# Mutating a minibinder against a HicA family toxin

The target was a type II toxin-antitoxin system HicA family toxin from Methanocorpusculaceae archaeon Ag1.

Target sequence: MPVSKRKFAAVVQKKGFLEVRNRDHVIFVFTDAAGKPNAKIQTKMSHGTGNDISDRLLVFMAKQMKLGKKAELDKYIDCSISEAQYRTILRKQNFHV

Starting binder: DDVELLLEVIEEFVKIYNAAKAQGKTFEEVEALLRSEYEYYKNYFVKRGREELAETLRRAFMRLVRRYEAEQ

Modelled complex:
């Protein structure tokens, strides 16, 4: 299912990601509860002309977000995986979040 | 790289916040410390034409200031 750039950005910012707009792309960096950025957990997308994020890019972004598969990222985006559940997933991989 | 610097500065804000909390500083003391760092790096990013990074920095600064005030 296509995922809009606008929806993706809105969802991840509600679930602990900091949005950093750059001239060529938008970067999303995960933060701990205190607001400290963790550069090891980040993803990005282009400012390109399309409104949707391609399935190919979503596969790559899912890996960068430590979710493994696009299907898990889809659950994150549609709120089947909460912020608290996402932090648990990261902690099981030994990230200090 | 300016994005890396931005992230390092936000991490420094959090360090200042945590140290101030451990030392029992007043809201006014913490706001002054954080504002001093914020103003310096805001001006740095503005001079480089990176106003979008300065805005991200402003939001991070305000979030910590408001959090400290609420916890007093």
């Amino acid at each position: 299912m296509p995922v809009s750039k606008r929806k993706f950005a809105a969802v991840v910012q509600k679930k602990g990601f900091l949005e950093v707009r750059n001239r060529d792309h938008v970067i999303f960096v995960f933060t701990d509860a205190a607001g400290k950025p963790n550069a090891k957990i980040q993803t990005k997308m282009s400012h390109g002309t399309g409104n949707d994020i391609s399935d190919r890019l979503l596969v790559f972004m899912a890996k960068q977000m430590k979710l493994g598969k696009k299907a898990e990222l889809d659950k994150y985006i549609d709120c089947s995986i909460s912020e608290a559940q996402y932090r648990t997933i990261l902690r099981k991989q030994n990230f200090h979040v | 790289d300016d994005v890396e610097l931005l992230l390092e500065v936000i991490e420094e804000f959090v360090k200042i916040y945590n140290a101030a909390k451990a030392q029992g500083k007043t809201f006014e003391e913490v706001e002054a410390l954080l504002r001093s760092e914020y103003e310096y790096y805001k001006n740095y990013f503005v001079k480089r034409g990176r106003e979008e990074l300065a805005e991200t920095l402003r939001r991070a600064f305000m979030r910590l200031v408001r959090r400290y005030e609420a916890e007093q």

All structures and binding outcomes here were computed rather than measured.

## Step 1: E11->K + L64->Y

The E11->K + L64->Y variant was predicted to be a weaker binder than the starting design, which remained the reference, meaning the best design so far. The mutations reversed a charge on binder helix 1 and added an aromatic ring to helix 3. Neither design could be placed reliably on the target, so contacts offered no explanation.

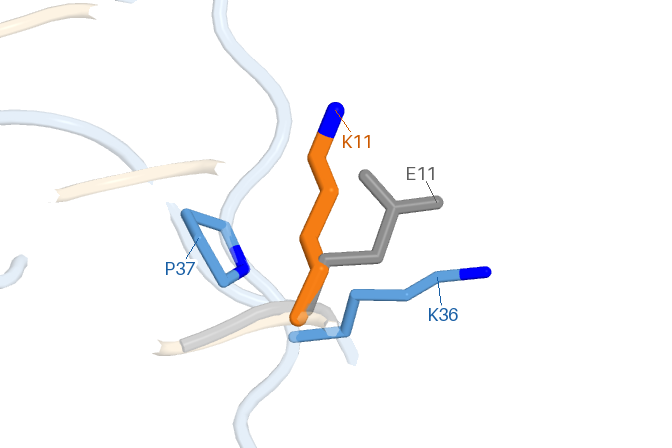
E11->K near target K36 and P37, with the old side chain gray, the new one orange and target residues blue. Each close-up shows one of several predicted models, with close polar atoms joined by dashes; the text goes by what most predictions agree on, which may be fewer bonds.

## Step 2: V3->W + L7->F + I10->F + E52->D

Modelling flagged V3->W + L7->F + I10->F + E52->D for a possible affinity loss, and the set was dropped. Three aliphatic side chains on helix 1 became bulky aromatics, while an acid on helix 3 was shortened. Despite the added hydrophobic surface, the binding mode remained uncertain.

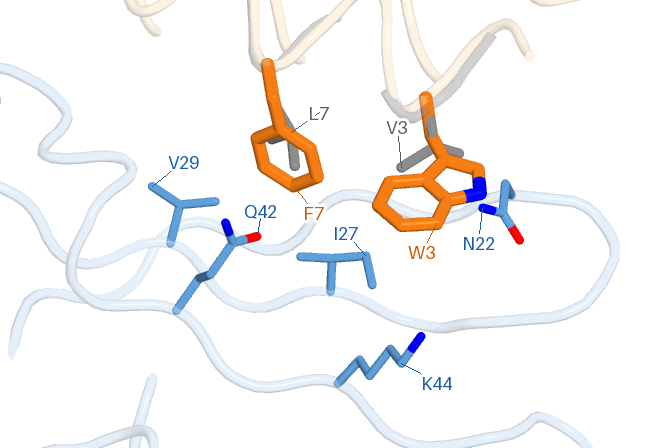
L7->F and V3->W with target N22, I27, V29, Q42 and K44, the old binder overlaid on the new pose.

## Step 3: R59->K + A60->M + V65->I

R59->K + A60->M + V65->I was expected to strengthen the complex, and this variant became the reference. The binder now had a credible position on the target. Of these helix 3 residues, only M60 reached across, grazing target L18 and G35. Methionine's longer, flexible side chain may have found a nonpolar patch beyond alanine's reach, though it was never tested alone.

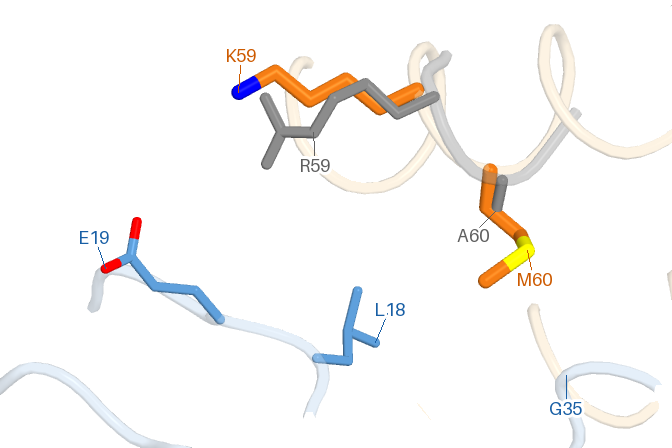
A60->M and R59->K with target L18, E19 and G35.

## Step 4: E11->A + R50->E

Given E11->A + R50->E, the variant was expected to surpass the reference in binding, and both mutations were kept. Binder A11 rested against target K36, as the glutamate had. In a binder loop, R50 had hydrogen-bonded to target N22 but also pressed against the like-charged target R23. E50 made no persistent contact at this stage, while binder V3 gained packing against target V20. Relief of charge repulsion was a plausible contributor.

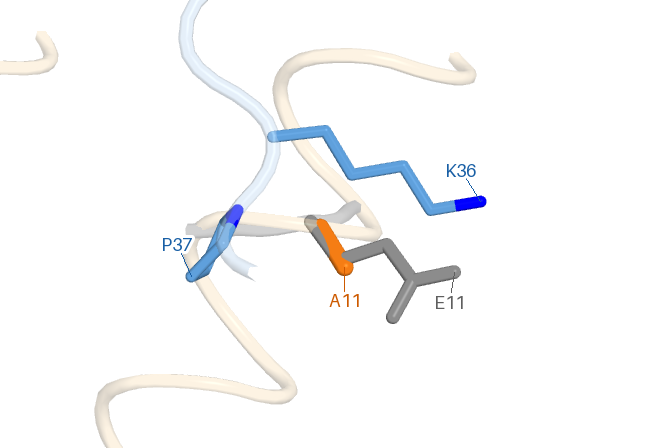
E11->A with target K36 and P37.

## Step 5: V14->N + R67->S

Relative to the reference, V14->N + R67->S seemed to strongly disfavor the modelled complex and was discarded. On helix 1, V14 had nestled against target A34, G35 and K36. On helix 3, R67 had hydrogen-bonded to the backbone of target A34. With a polar asparagine and a short serine there, the binder no longer docked convincingly, perhaps because two holds on the same target loop were disturbed together.

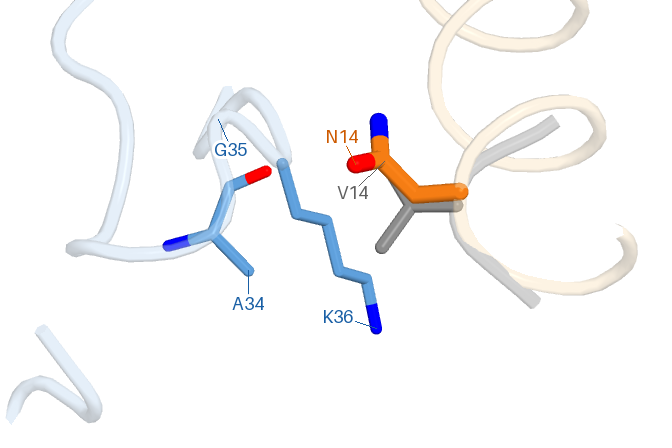
V14->N with target A34, G35 and K36.

## Step 6: L7->M + L64->F

In the predictions, the L7->M + L64->F variant bound about as well as the reference and did not replace it. Binder M7 kept leucine's contacts with target V29 and P37 and also reached A39. Binder F64 only brushed target A34, just as leucine had. Both sites apparently accepted another hydrophobic side chain, with no net benefit.

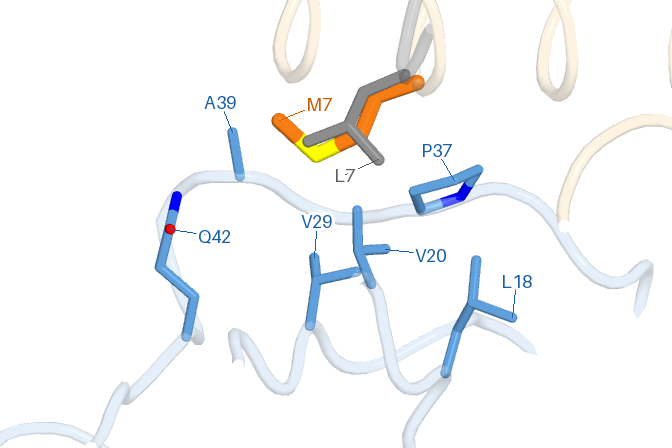
L7->M with target L18, V20, V29, P37, A39 and Q42.

## Step 7: K21->V + R48->E

K21->V + R48->E raised a flag for a large predicted affinity loss, so the reference stood. Neither K21 on helix 1 nor R48 on helix 2 had consistently touched the target, yet the variant had no dependable placement. The pair made the binder more negative, but direct contacts did not explain the result.

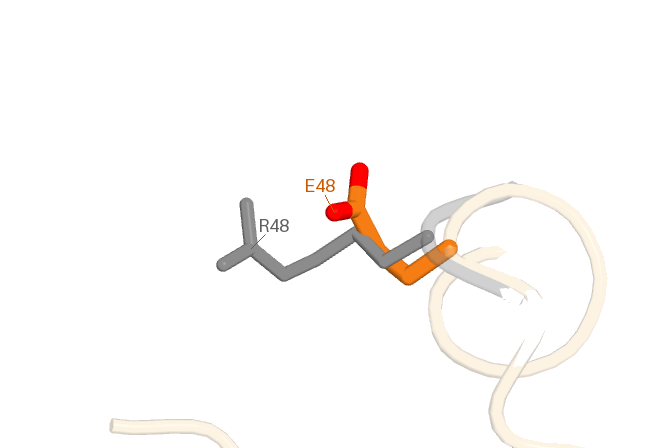
R48->E, with no target residue near enough to draw.

## Step 8: E28->A + L64->Q

E28->A + L64->Q was expected to tighten the complex and was carried forward. Where binder L64 had only skimmed target A34, Q64 formed a hydrogen bond to its backbone. Binder M60 also settled more fully against target L18, while position 28 on helix 2 stayed out of contact. Glutamine's amide suits exposed loop backbone, offering a bond that leucine and phenylalanine side chains cannot make, although E28->A may also have contributed.

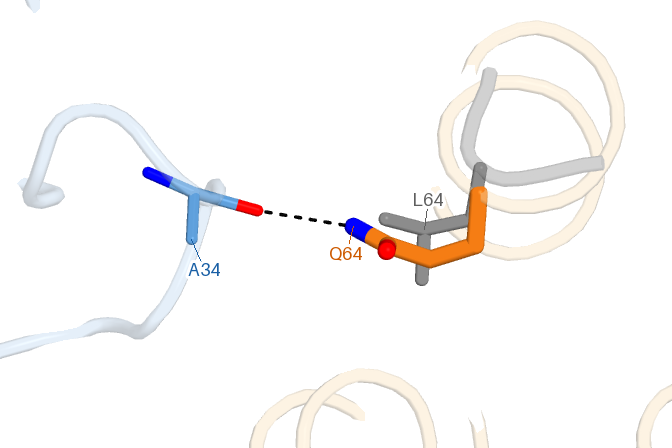
L64->Q with target A34.

## Step 9: R48->Y + L53->Q + T56->R + M60->N

With R48->Y + L53->Q + T56->R + M60->N, binding was expected to fall far short of the reference, and the set was rejected. Binder T56 and M60 had both leaned on target L18, with M60 also meeting G35. Binder L53 had lightly touched target V20 and R21, while R48 had no regular partner. No clear binding mode survived. Surrounding a target leucine with charged and polar groups may have been costly, but the four effects could not be separated.

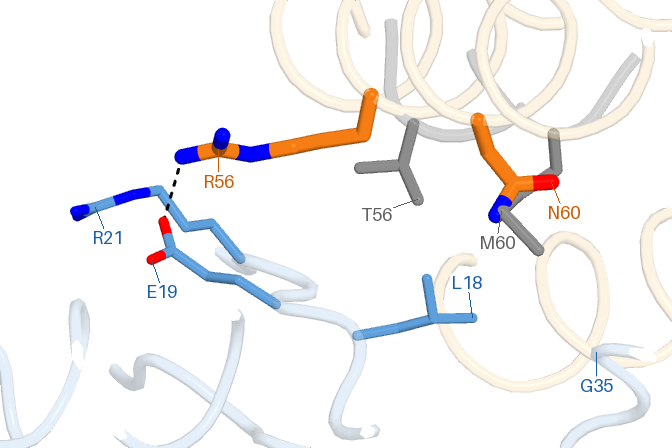
T56->R and M60->N with target L18, E19, R21 and G35.

## Step 10: E39->R + R48->E

Compared with the reference, E39->R + R48->E appeared to make the computed complex much less favorable and was not kept. These opposite charge reversals on helix 2 preserved the net charge, and neither original residue had a lasting target contact. The binder's position nevertheless became uncertain, for reasons the contacts did not reveal.

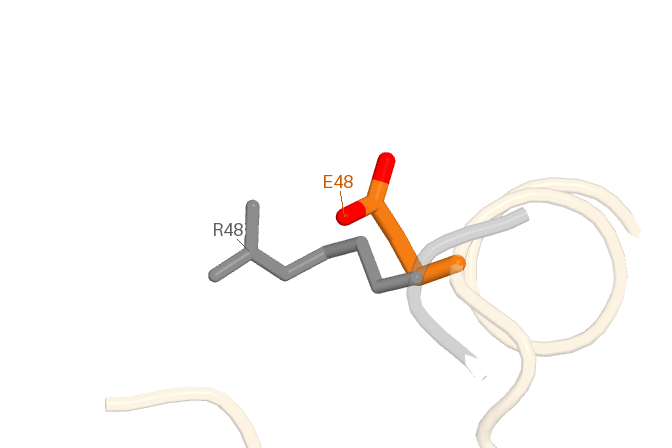
The R48->E site, with no target residue in drawing range.

## Step 11: R48->E + E52->D + E71->L

The R48->E + E52->D + E71->L variant was modelled as a severely compromised binder and was set aside. Of the original residues, only E52 on helix 3 had engaged the target, lying against R21. Aspartate keeps the charge but shortens the reach. Whether that mattered was unclear, since the variant gave no trustworthy complex to inspect.

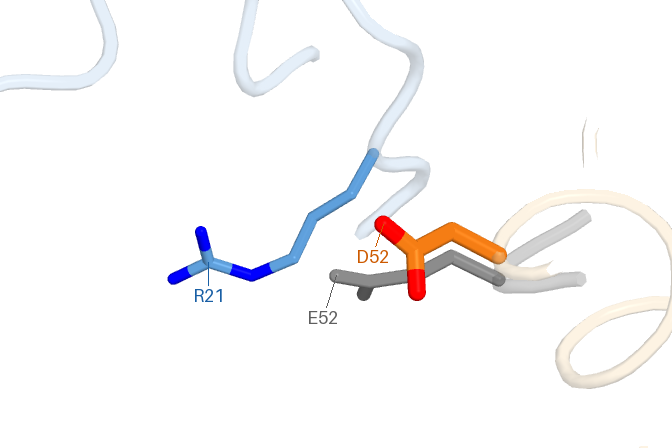
E52->D with target R21.

## Step 12: L7->H + E52->Q

The calculations flagged L7->H + E52->Q for a possible steep drop in affinity, leaving the reference in place. Binder L7 had sat against target V29 and P37, and binder E52 against target R21. The variant could not be docked with confidence. Polar histidine probably suited that hydrophobic patch less than leucine or methionine did, though losing the negative charge beside the target's arginine could also have mattered.

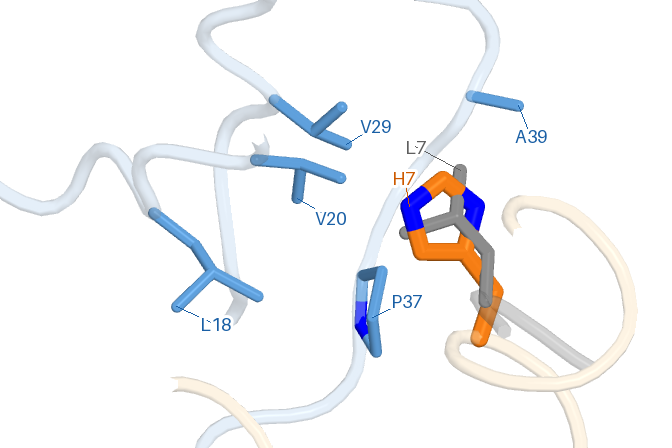
L7->H with target L18, V20, V29, P37 and A39.

## Step 13: E52->K + R63->Q

E52->K + R63->Q was expected to weaken the complex and was not adopted. Binder K52 still lay against target R21, now pairing two positive charges. Further along helix 3, R63 had hydrogen-bonded to the backbone of target A33, a contact the shorter glutamine lost. Repulsion, the missing bond or both could have accounted for the decline.

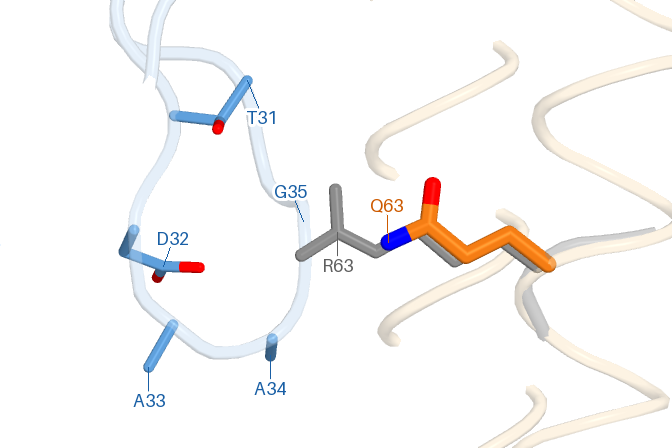
R63->Q with target T31, D32, A33, A34 and G35.

## Step 14: E12->L + R48->E + E52->D + E55->R

Given E12->L + R48->E + E52->D + E55->R, the variant was expected to bind better than the reference and took its place. Binder D52 kept the contact with target R21, while positions 12, 48 and 55 had no stable partner before or after. The contacts therefore did not explain the gain.

R48->E had appeared in three large predicted losses, once alongside E52->D, so its effect seemed to depend on context. Perhaps R55 offset the added negative charge within the binder, but no variant isolated this.

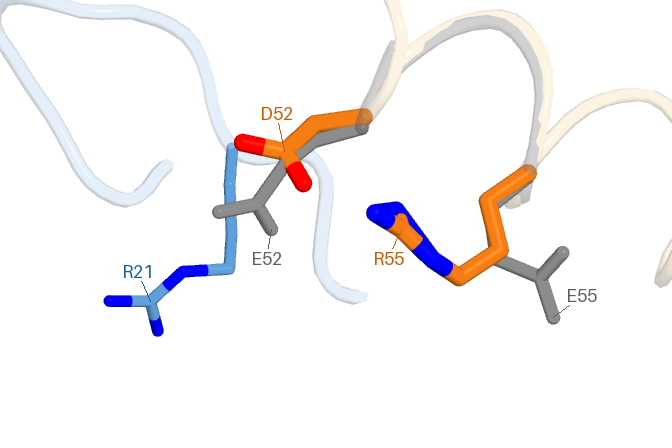
E52->D and E55->R with target R21.

## Step 15: N18->D + F61->M

Relative to the reference, N18->D + F61->M seemed to favor complex formation in the model, and both mutations were retained. Position 18 on helix 1 and position 61 on helix 3 lacked sustained target contacts in either design. Any benefit was presumably indirect, perhaps through charge or the way the helices fitted together.

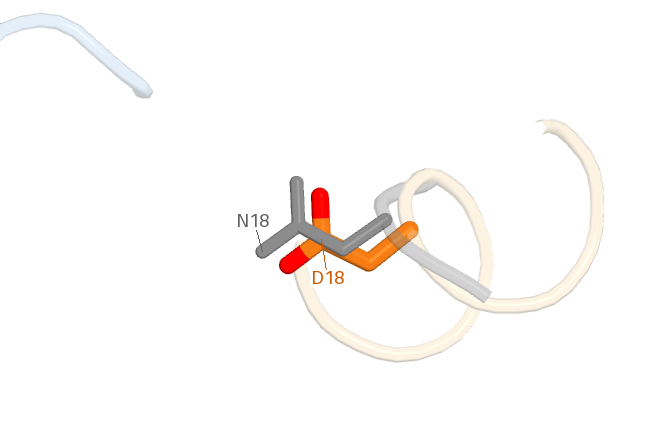
N18->D, with no target residue close enough to show.

## Step 16: D2->P + K15->E

The D2->P + K15->E variant came out as a poorer predicted binder and was dropped. Neither helix 1 position engaged the target before or after, but binder V3 lost its packing against target N22. Proline restricts the backbone and may have shifted the start of the helix, although the charge reversal at 15 could not be excluded.

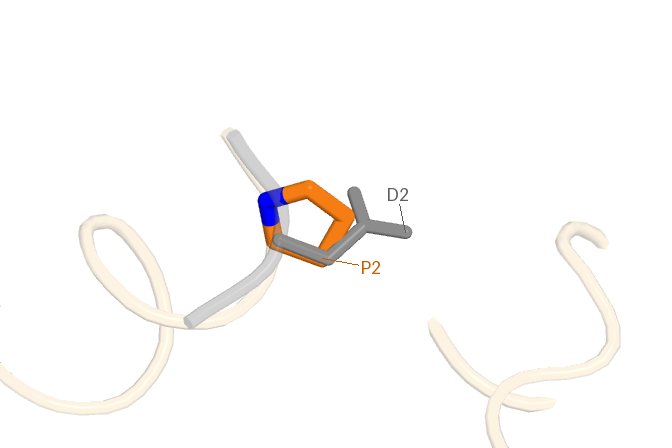
D2->P, with no target residue near enough to appear.

## Step 17: A20->G + F27->L

A20->G + F27->L registered as roughly neutral for predicted affinity, so the reference stayed. The mutations trimmed side chains on helices 1 and 2, at sites that held no contact with the target in either version. The binder appeared to tolerate the lost bulk.

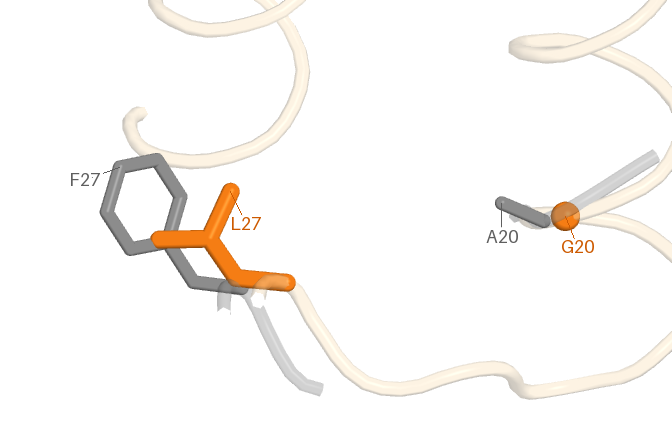
A20->G and F27->L, with no target residue in drawing range.

## Step 18: A20->G + L33->I

A20->G + L33->I was expected to leave the complex about as strong as before and was not carried forward. This time the glycine accompanied a conservative swap on helix 2. Old and new residues alike stayed off the interface, consistent with the flat result.

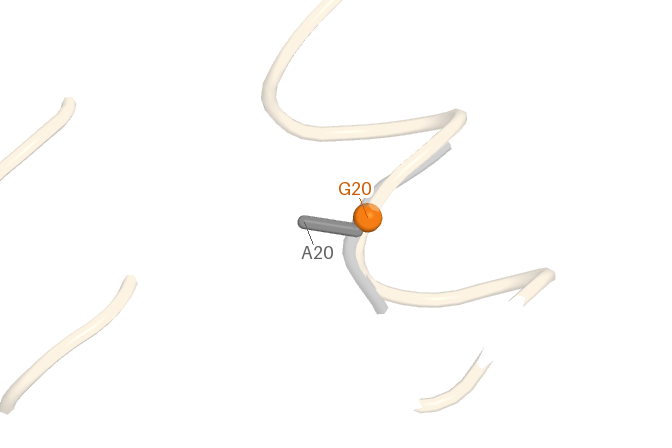
A20->G, with no target residue close enough to draw.

## The final design

The best design came from step 15. It was predicted to bind far better than the start, with a confidently modelled interface.

Final binder: DDVELLLEVIALFVKIYDAAKAQGKTFAEVEALLRSEYEYYKNYFVKEGEEDLARTLRKMMMRQIRRYEAEQ

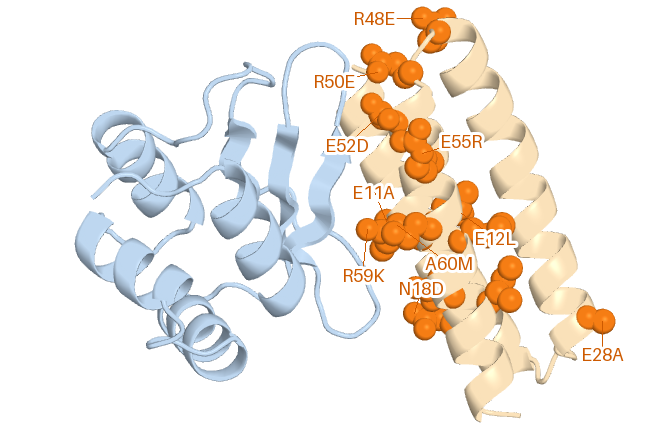
The whole final complex, with the target pale blue, the binder pale orange and side chains that differ from the start as orange spheres.

## What this target wants from a binder

The predictions favored modest nonpolar side chains along binder helix 1. V3 met target V20, N22 and I27, and L6 also met target V20. L7 covered target V29 and P37, with I10 sharing that proline. A11 and V14 rested on target K36, and V14 also reached target A34. Methionine appeared acceptable at 7, whereas sets containing histidine at 7, asparagine at 14 or aromatics at 3, 7 and 10 fared worse.

On helix 3, the favored arrangement put uncharged T56 and hydrophobic M60 against target L18, with L53 against target N22. Beyond them, long hydrogen-bonding side chains held the target's loop backbone: binder R63 at target A33, and binder Q64 and R67 at target A34. Variants that shortened either arginine, or made 53, 56 and 60 more polar, lost predicted affinity, always alongside other mutations.

Near the target's arginines, the predictions favored acids over positive charges. In the final model, binder E50 touched target N22 and formed a salt bridge with target R23, while binder D52 lay against target R21.

Positions outside the interface also shifted predicted binding, sometimes sharply. As binder position 48 illustrated, such mutations were best judged together with the rest of the sequence.